The target is pyridoxine/pyridoxamine 5'-phosphate oxidase from Xanthomonas campestris pv. campestris.

Target sequence: MTDLYAEALATFATLYAEAQNSAEIEASAMTVATANLDGRPSARTVLLKAFDARGFVFYTHLDSAKGRDLQTHPQAALLFLWRSLREAGIQVRIEGGVQLVSADESDAYFASRPRMSQIGAWASLQSQTLGSREEFEAAIAKVEATFDGRDVPRPDGWGGFRVVPQAFEFWYGAKFRLHERWRYEADAASHWSKRMLYP

Starting nanobody, numbered sequentially along the chain: QVQLVESGGALVQPGGSLRLSCAASGFIVIFSTTRWYRQAPGKEREWVAGIDSEDGRTSYEDSVEGRFTISRDDARNTVYLQMNSLKPEDTAVYYCAAFDTFNEEHPQDYWGQGTQVTVSS

Backbone model:
Amino acid sequence: MTDLYAEALATFATLYAEAQNSAEIEASAMTVATANLDGRPSARTVLLKAFDARGFVFYTHLDSAKGRDLQTHPQAALLFLWRSLREAGIQVRIEGGVQLVSADESDAYFASRPRMSQIGAWASLQSQTLGSREEFEAAIAKVEATFDGRDVPRPDGWGGFRVVPQAFEFWYGAKFRLHERWRYEADAASHWSKRMLYP
Amino acid sequence: QVQLVESGGALVQPGGSLRLSCAASGFIVIFSTTRWYRQAPGKEREWVAGIDSEDGRTSYEDSVEGRFTISRDDARNTVYLQMNSLKPEDTAVYYCAAFDTFNEEHPQDYWGQGTQVTVSS
Repeated sequence: MTDLYAEALATFATLYAEAQNSAEIEASAMTVATANLDGRPSARTVLLKAFDARGFVFYTHLDSAKGRDLQTHPQAALLFLWRSLREAGIQVRIEGGVQLVSADESDAYFASRPRMSQIGAWASLQSQTLGSREEFEAAIAKVEATFDGRDVPRPDGWGGFRVVPQAFEFWYGAKFRLHERWRYEADAASHWSKRMLYP
Repeated sequence: QVQLVESGGALVQPGGSLRLSCAASGFIVIFSTTRWYRQAPGKEREWVAGIDSEDGRTSYEDSVEGRFTISRDDARNTVYLQMNSLKPEDTAVYYCAAFDTFNEEHPQDYWGQGTQVTVSS
């Protein structure tokens, strides 16, 4: 009856907008957990760049540890912790398979960024063993000169990943007794269910 | 190396105006999300206003919306908080904080030392 995937996505969108208008210094900051070929997990903070019914997107250098993990083991968990929301904070967990964002979409997103952000992406790739801030600033200037008078194209080593949700979990902290956890989950046939979890 | 320095705090009368500055060094403000916070004596620190990285979208806590304006001067690498129609309830130490998004592999936040704003007759 109800489109539970659309409900979960709408719930996320509401909470994300609330976080953006709150004491959270950066609402888009999320932990992404990945695993290597041996199944060893690792995690780090990245920034959510876009989301819609297709999934949740972030961009990174494809030759990073997370990029290598996701290209060989395309599964991820995302975690948002917004401690300032509501009475006792909100946590959102999203788990799912991962797709590489197409070249066309990555190009369009890259082109939409401010020019200095585009230049920074190139400078980061050219300074693979960056030893100081001064070296990074010199790399910025070199890239600026390289692209003077022209549009800055997306570097081949810069790309996006889309996490396609298979589960959402919303945790609503509350004092005393009204603590809620709601889990949305897709089965193998892509049918979604929703259940409340008790402590 | 990385530093945020607030300035512009002063004693003013109710109804007055002030402009606070948050000057950044060691990172570029267009690549950071910046928030102003305040803390009055005996109270918890609260959010006041924010300006997002890159697109410059602004947001405000309800009690200051319409009276305070956050803005960014990329050439001076500085974020401002223009405070108009000041009330005694606005008395606090004002802090700026920034979340540097330039290095998406190792994002970090930074805090200033604070500047005192006092609104009293």

All structures and binding outcomes here come from computation, not measurement.

## P107M

What does P107M, in the binder's CDR3, do? Predicted binding is slightly improved, and this variant becomes the baseline. Proline rests against target T45, whereas methionine reaches both T45 and L47, suggesting that a longer, flexible side chain covers this patch better. Elsewhere, binder F31 and F102 gain contacts, although binder E105 loses its salt bridge to target K66.

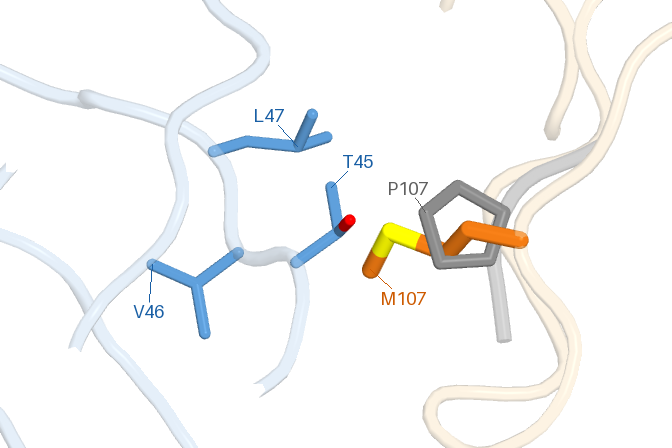
P107M, with the old side chain in gray, the new one in orange, and target T45, V46 and L47 in blue. These views use one predicted model apiece and draw its polar contacts as dashes; only those that persist from model to model count as bonds in the text.

## F102Q

How does F102Q, trading an aromatic ring for an amide, fare? Predicted binding is about the same, so F102 stays. The ring lies against target G120, S124, L130 and F136, while glutamine only grazes S127 and F136. New contacts, including binder I28 with target I140, may offset the loss.

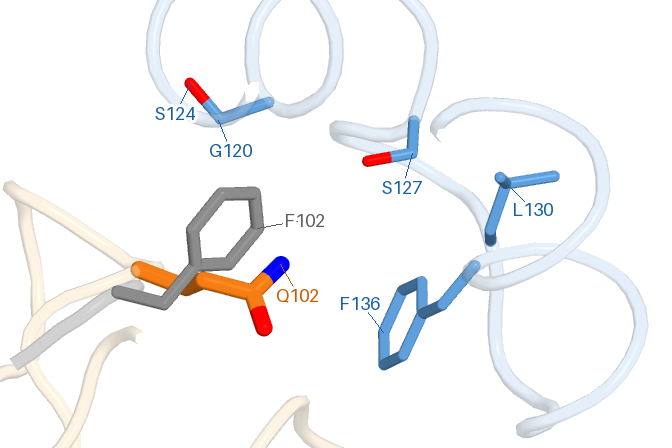
F102Q beside target G120, S124, S127, L130 and F136.

## E104H

Does E104H make a difference? The prediction hardly moves, and the baseline stands. Glutamate forms a hydrogen bond to target T60 and a salt bridge to K66; histidine instead bonds to the backbone of target Y59. Binder R57 also picks up target Q20 and N21, so one set of polar contacts seems to substitute for another.

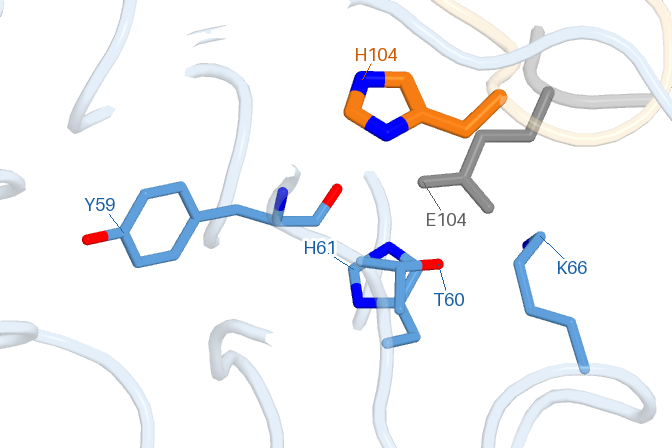
E104H with target Y59, T60, H61 and K66.

## E54D

What happens when E54D shortens an acidic side chain in CDR2? Predicted binding is essentially unchanged, and E54 remains. Glutamate pairs with target K49 and R113 and lies against P114 and S117. Aspartate keeps the R113 salt bridge and hydrogen-bonds to S117, so either acid appears to suit this basic patch.

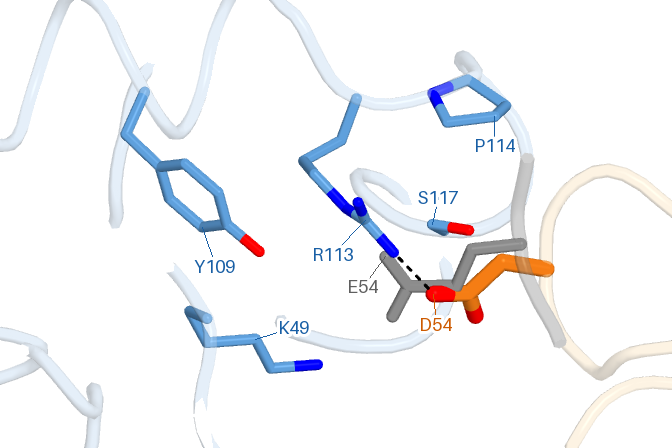
E54D near target K49, R113, P114 and S117.

## G26W+T33I

What comes of G26W+T33I, both in CDR1? The variant is about level with the baseline in the prediction, and neither change is kept. Tryptophan meets target S132, R133 and F136, where glycine has no lasting contact. Isoleucine sits against target I25 and E26 but lacks the hydroxyl through which threonine bonds to E26. Gains and losses may cancel, though the two effects cannot be separated.

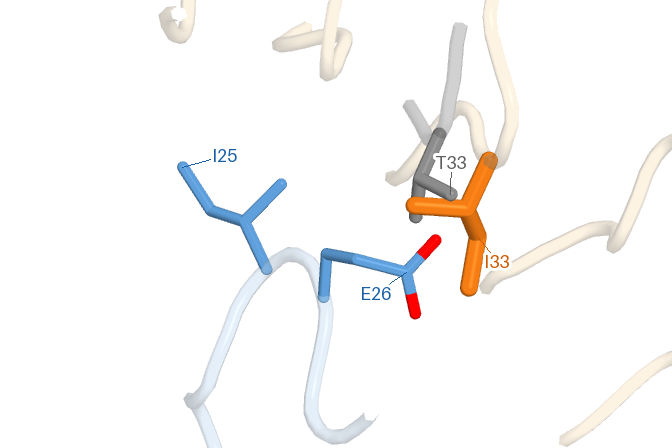
T33I next to target I25 and E26.

## G26Q+E54K

Where does G26Q+E54K land? It probably comes out behind in the prediction, and the baseline stays. Glutamine adds a contact with target E137. Lysine gives up the salt bridges to target K49 and R113 for a hydrogen bond to the K49 backbone, and binder E104 loses its pairing with target K66. A positive charge beside basic residues is a plausible cause, but E54K is not tested alone.

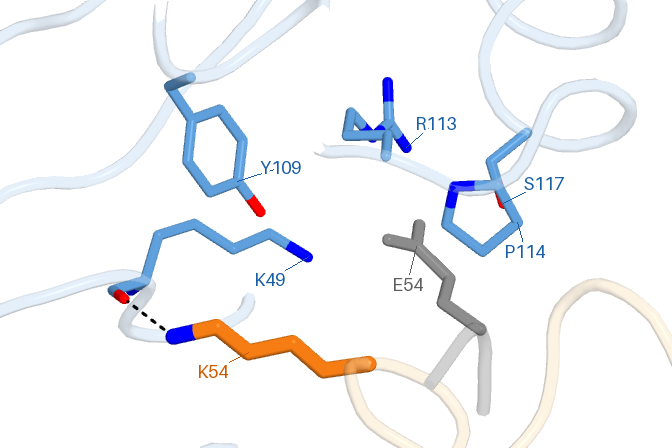
E54K among target K49, Y109, R113 and S117.

## I30V

Does trimming a carbon from CDR1 with I30V matter? It leaves predicted binding much as it is, so I30 stays. Both side chains touch target M116, which suggests that the smaller branched group is enough for this nonpolar contact.

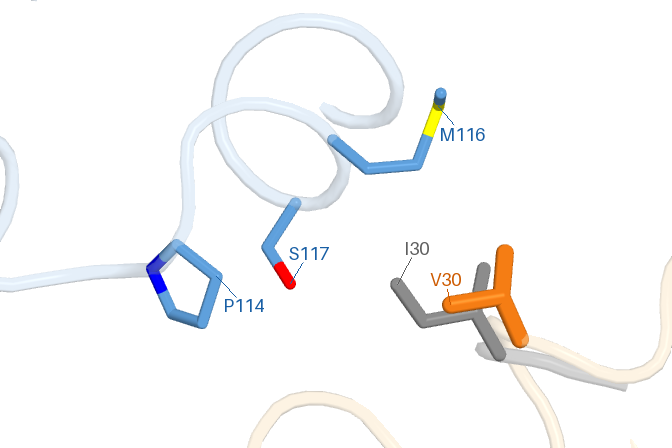
I30V with target P114, M116 and S117.

## I28L+E54D

How does I28L+E54D compare? The prediction is roughly a tie, and the pair is set aside. Isoleucine rests on target F136, while leucine only brushes F136 and I140. Aspartate holds both salt bridges, to target K49 and R113, and hydrogen-bonds to Y109 and S117, again suggesting that the shorter acid fits.

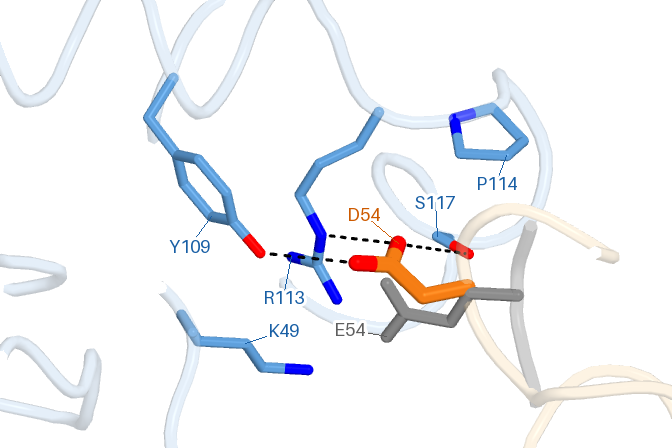
E54D beside target K49, Y109, R113 and S117.

## T33S+S53Y

What is the effect of T33S+S53Y? Predicted binding is improved, and both changes join P107M in the baseline. Serine preserves threonine's hydrogen bond to target E26. In CDR2, tyrosine reaches target L47 from a position with no stable contact before, and binder R57 engages target Q20 and N21. Covering L47 with a ring may explain the gain, but neither change can be credited separately.

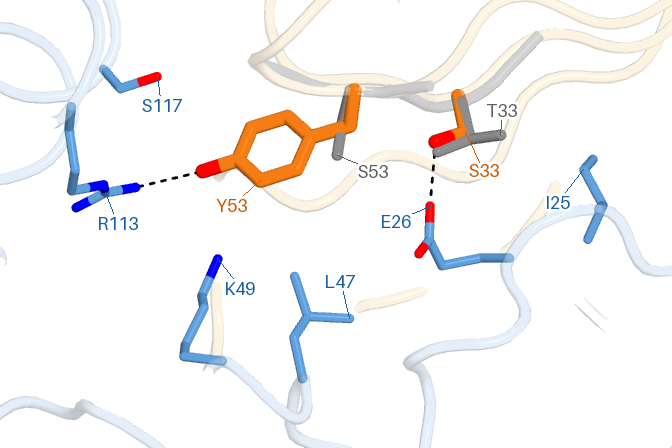
T33S+S53Y with target I25, E26, L47 and K49.

## E54D with Y53 alongside

What does E54D do now that its neighbor is tyrosine? Predicted binding is about unchanged, and glutamate is retained. Aspartate loses the salt bridge to target K49 but keeps the one to R113, along with contacts to P114 and S117. The length of the acid seems to matter little.

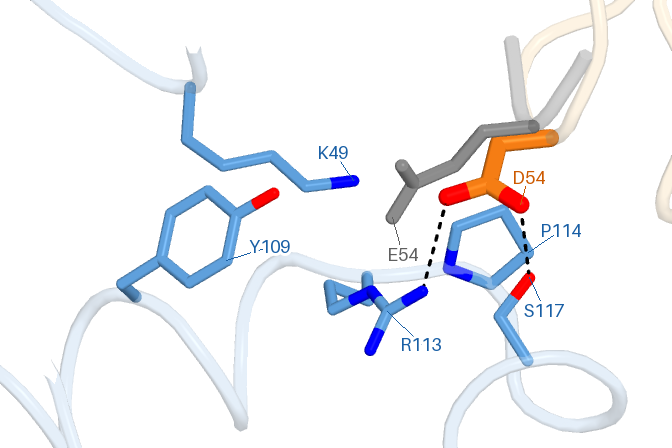
E54D and target K49, R113, P114 and S117.

## I30V revisited

And what of I30V on this baseline? It comes out neither ahead nor behind in the prediction and is not adopted. Valine meets target M116 just as isoleucine does. Binder E54 loses both salt bridges in this model without evident cost, a caution against treating either as essential.

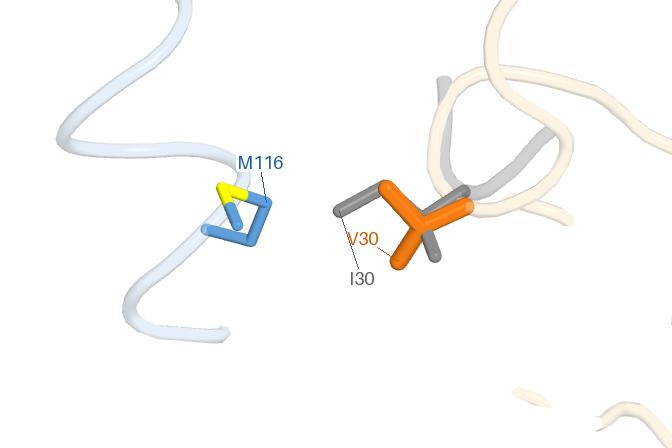
I30V beside target M116.

## I28L

How does I28L behave by itself? It comes out slightly ahead in the prediction and enters the baseline. Leucine has only a glancing contact with target F136, less than isoleucine has, while binder E54 gains a hydrogen bond to target S117. These contacts do not clearly explain the gain, which is absent with I28L+E54D on the earlier baseline.

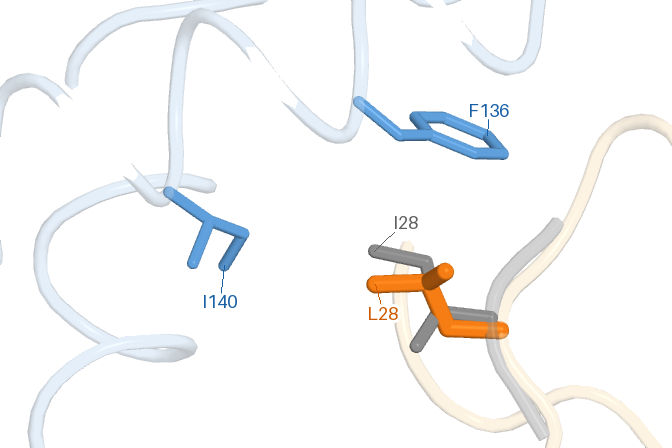
I28L near target F136 and I140.

## S59V

What follows from S59V in CDR2? Predicted binding is slightly improved, and valine is carried forward. Both residues merely skim target Q20 and N21, so the benefit may be indirect. Binder R35 gains hydrogen bonds to the backbone of target Q20 and S22 while losing one to I25, and binder S33 settles against target I25.

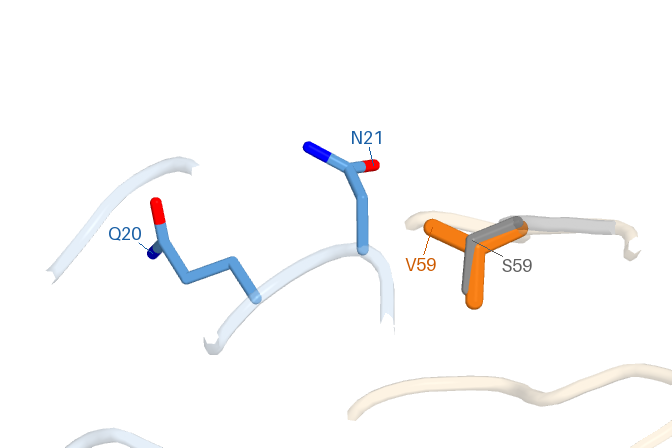
S59V with target Q20 and N21.

## F27M

Does F27M in CDR1 shift the result? Predicted binding holds about steady, so F27 stays. Phenylalanine has no persistent target contact, and methionine only just reaches target R133. This side chain appears to contribute little directly.

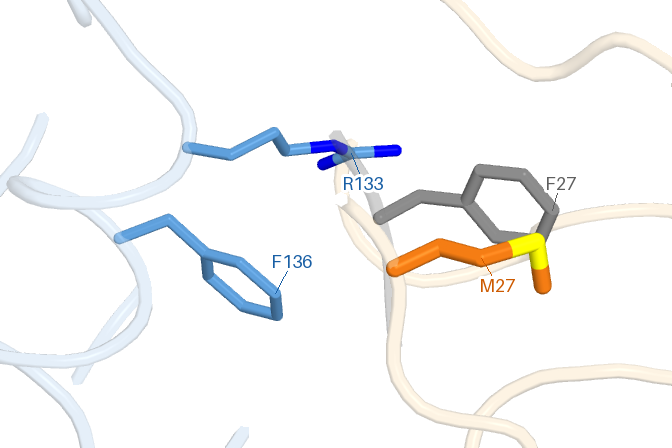
F27M near target R133 and F136.

## What the predictions favor

The best design carries I28L+T33S+S53Y+S59V+P107M. It comes out far ahead of the start in the prediction, and its interface is modelled with confidence.

Final sequence: QVQLVESGGALVQPGGSLRLSCAASGFLVIFSSTRWYRQAPGKEREWVAGIDYEDGRTVYEDSVEGRFTISRDDARNTVYLQMNSLKPEDTAVYYCAAFDTFNEEHMQDYWGQGTQVTVSS

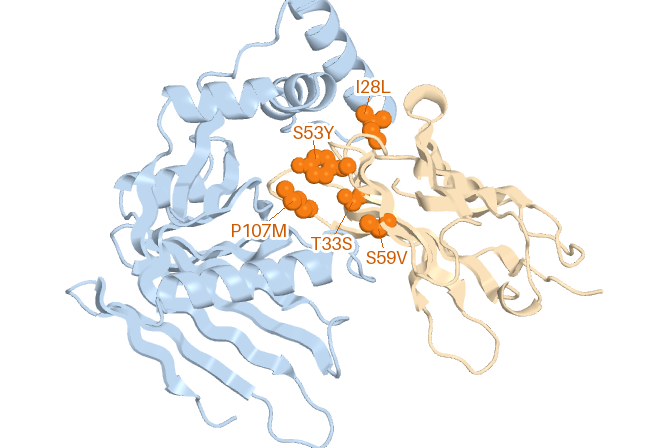
The final complex, with the target in pale blue, the binder in pale orange, and side chains that differ from the start as orange spheres.

The predictions favor a binder that grips target Q20 through E26 with both hydrogen bonds and aromatic surface. Binder R35, Y37 and R57 bond to the backbone there, W47 and F99 lie against it, and a small hydroxyl side chain at binder position 33 bonds to E26. Valine is slightly preferred to serine at binder position 59.

Around target T45 and L47, they favor side chains with reach and nonpolar surface: methionine at binder position 107 and, tested only together with S33, tyrosine at 53. Hydrophobic binder I30, F31 and F102 cover the helices bearing target M116 and F136, although valine at 30 and glutamine at 102 are tolerated. Leucine at binder position 28 offers a small, possibly context-dependent advantage.

Acids face the target's basic residues: binder E105 pairs with target K66, and either glutamate or aspartate at binder position 54 suits target K49 and R113. A positive charge at 54 is probably best avoided. So is adding contacts for their own sake, since neither variant with a larger residue at binder position 26 improves predicted binding.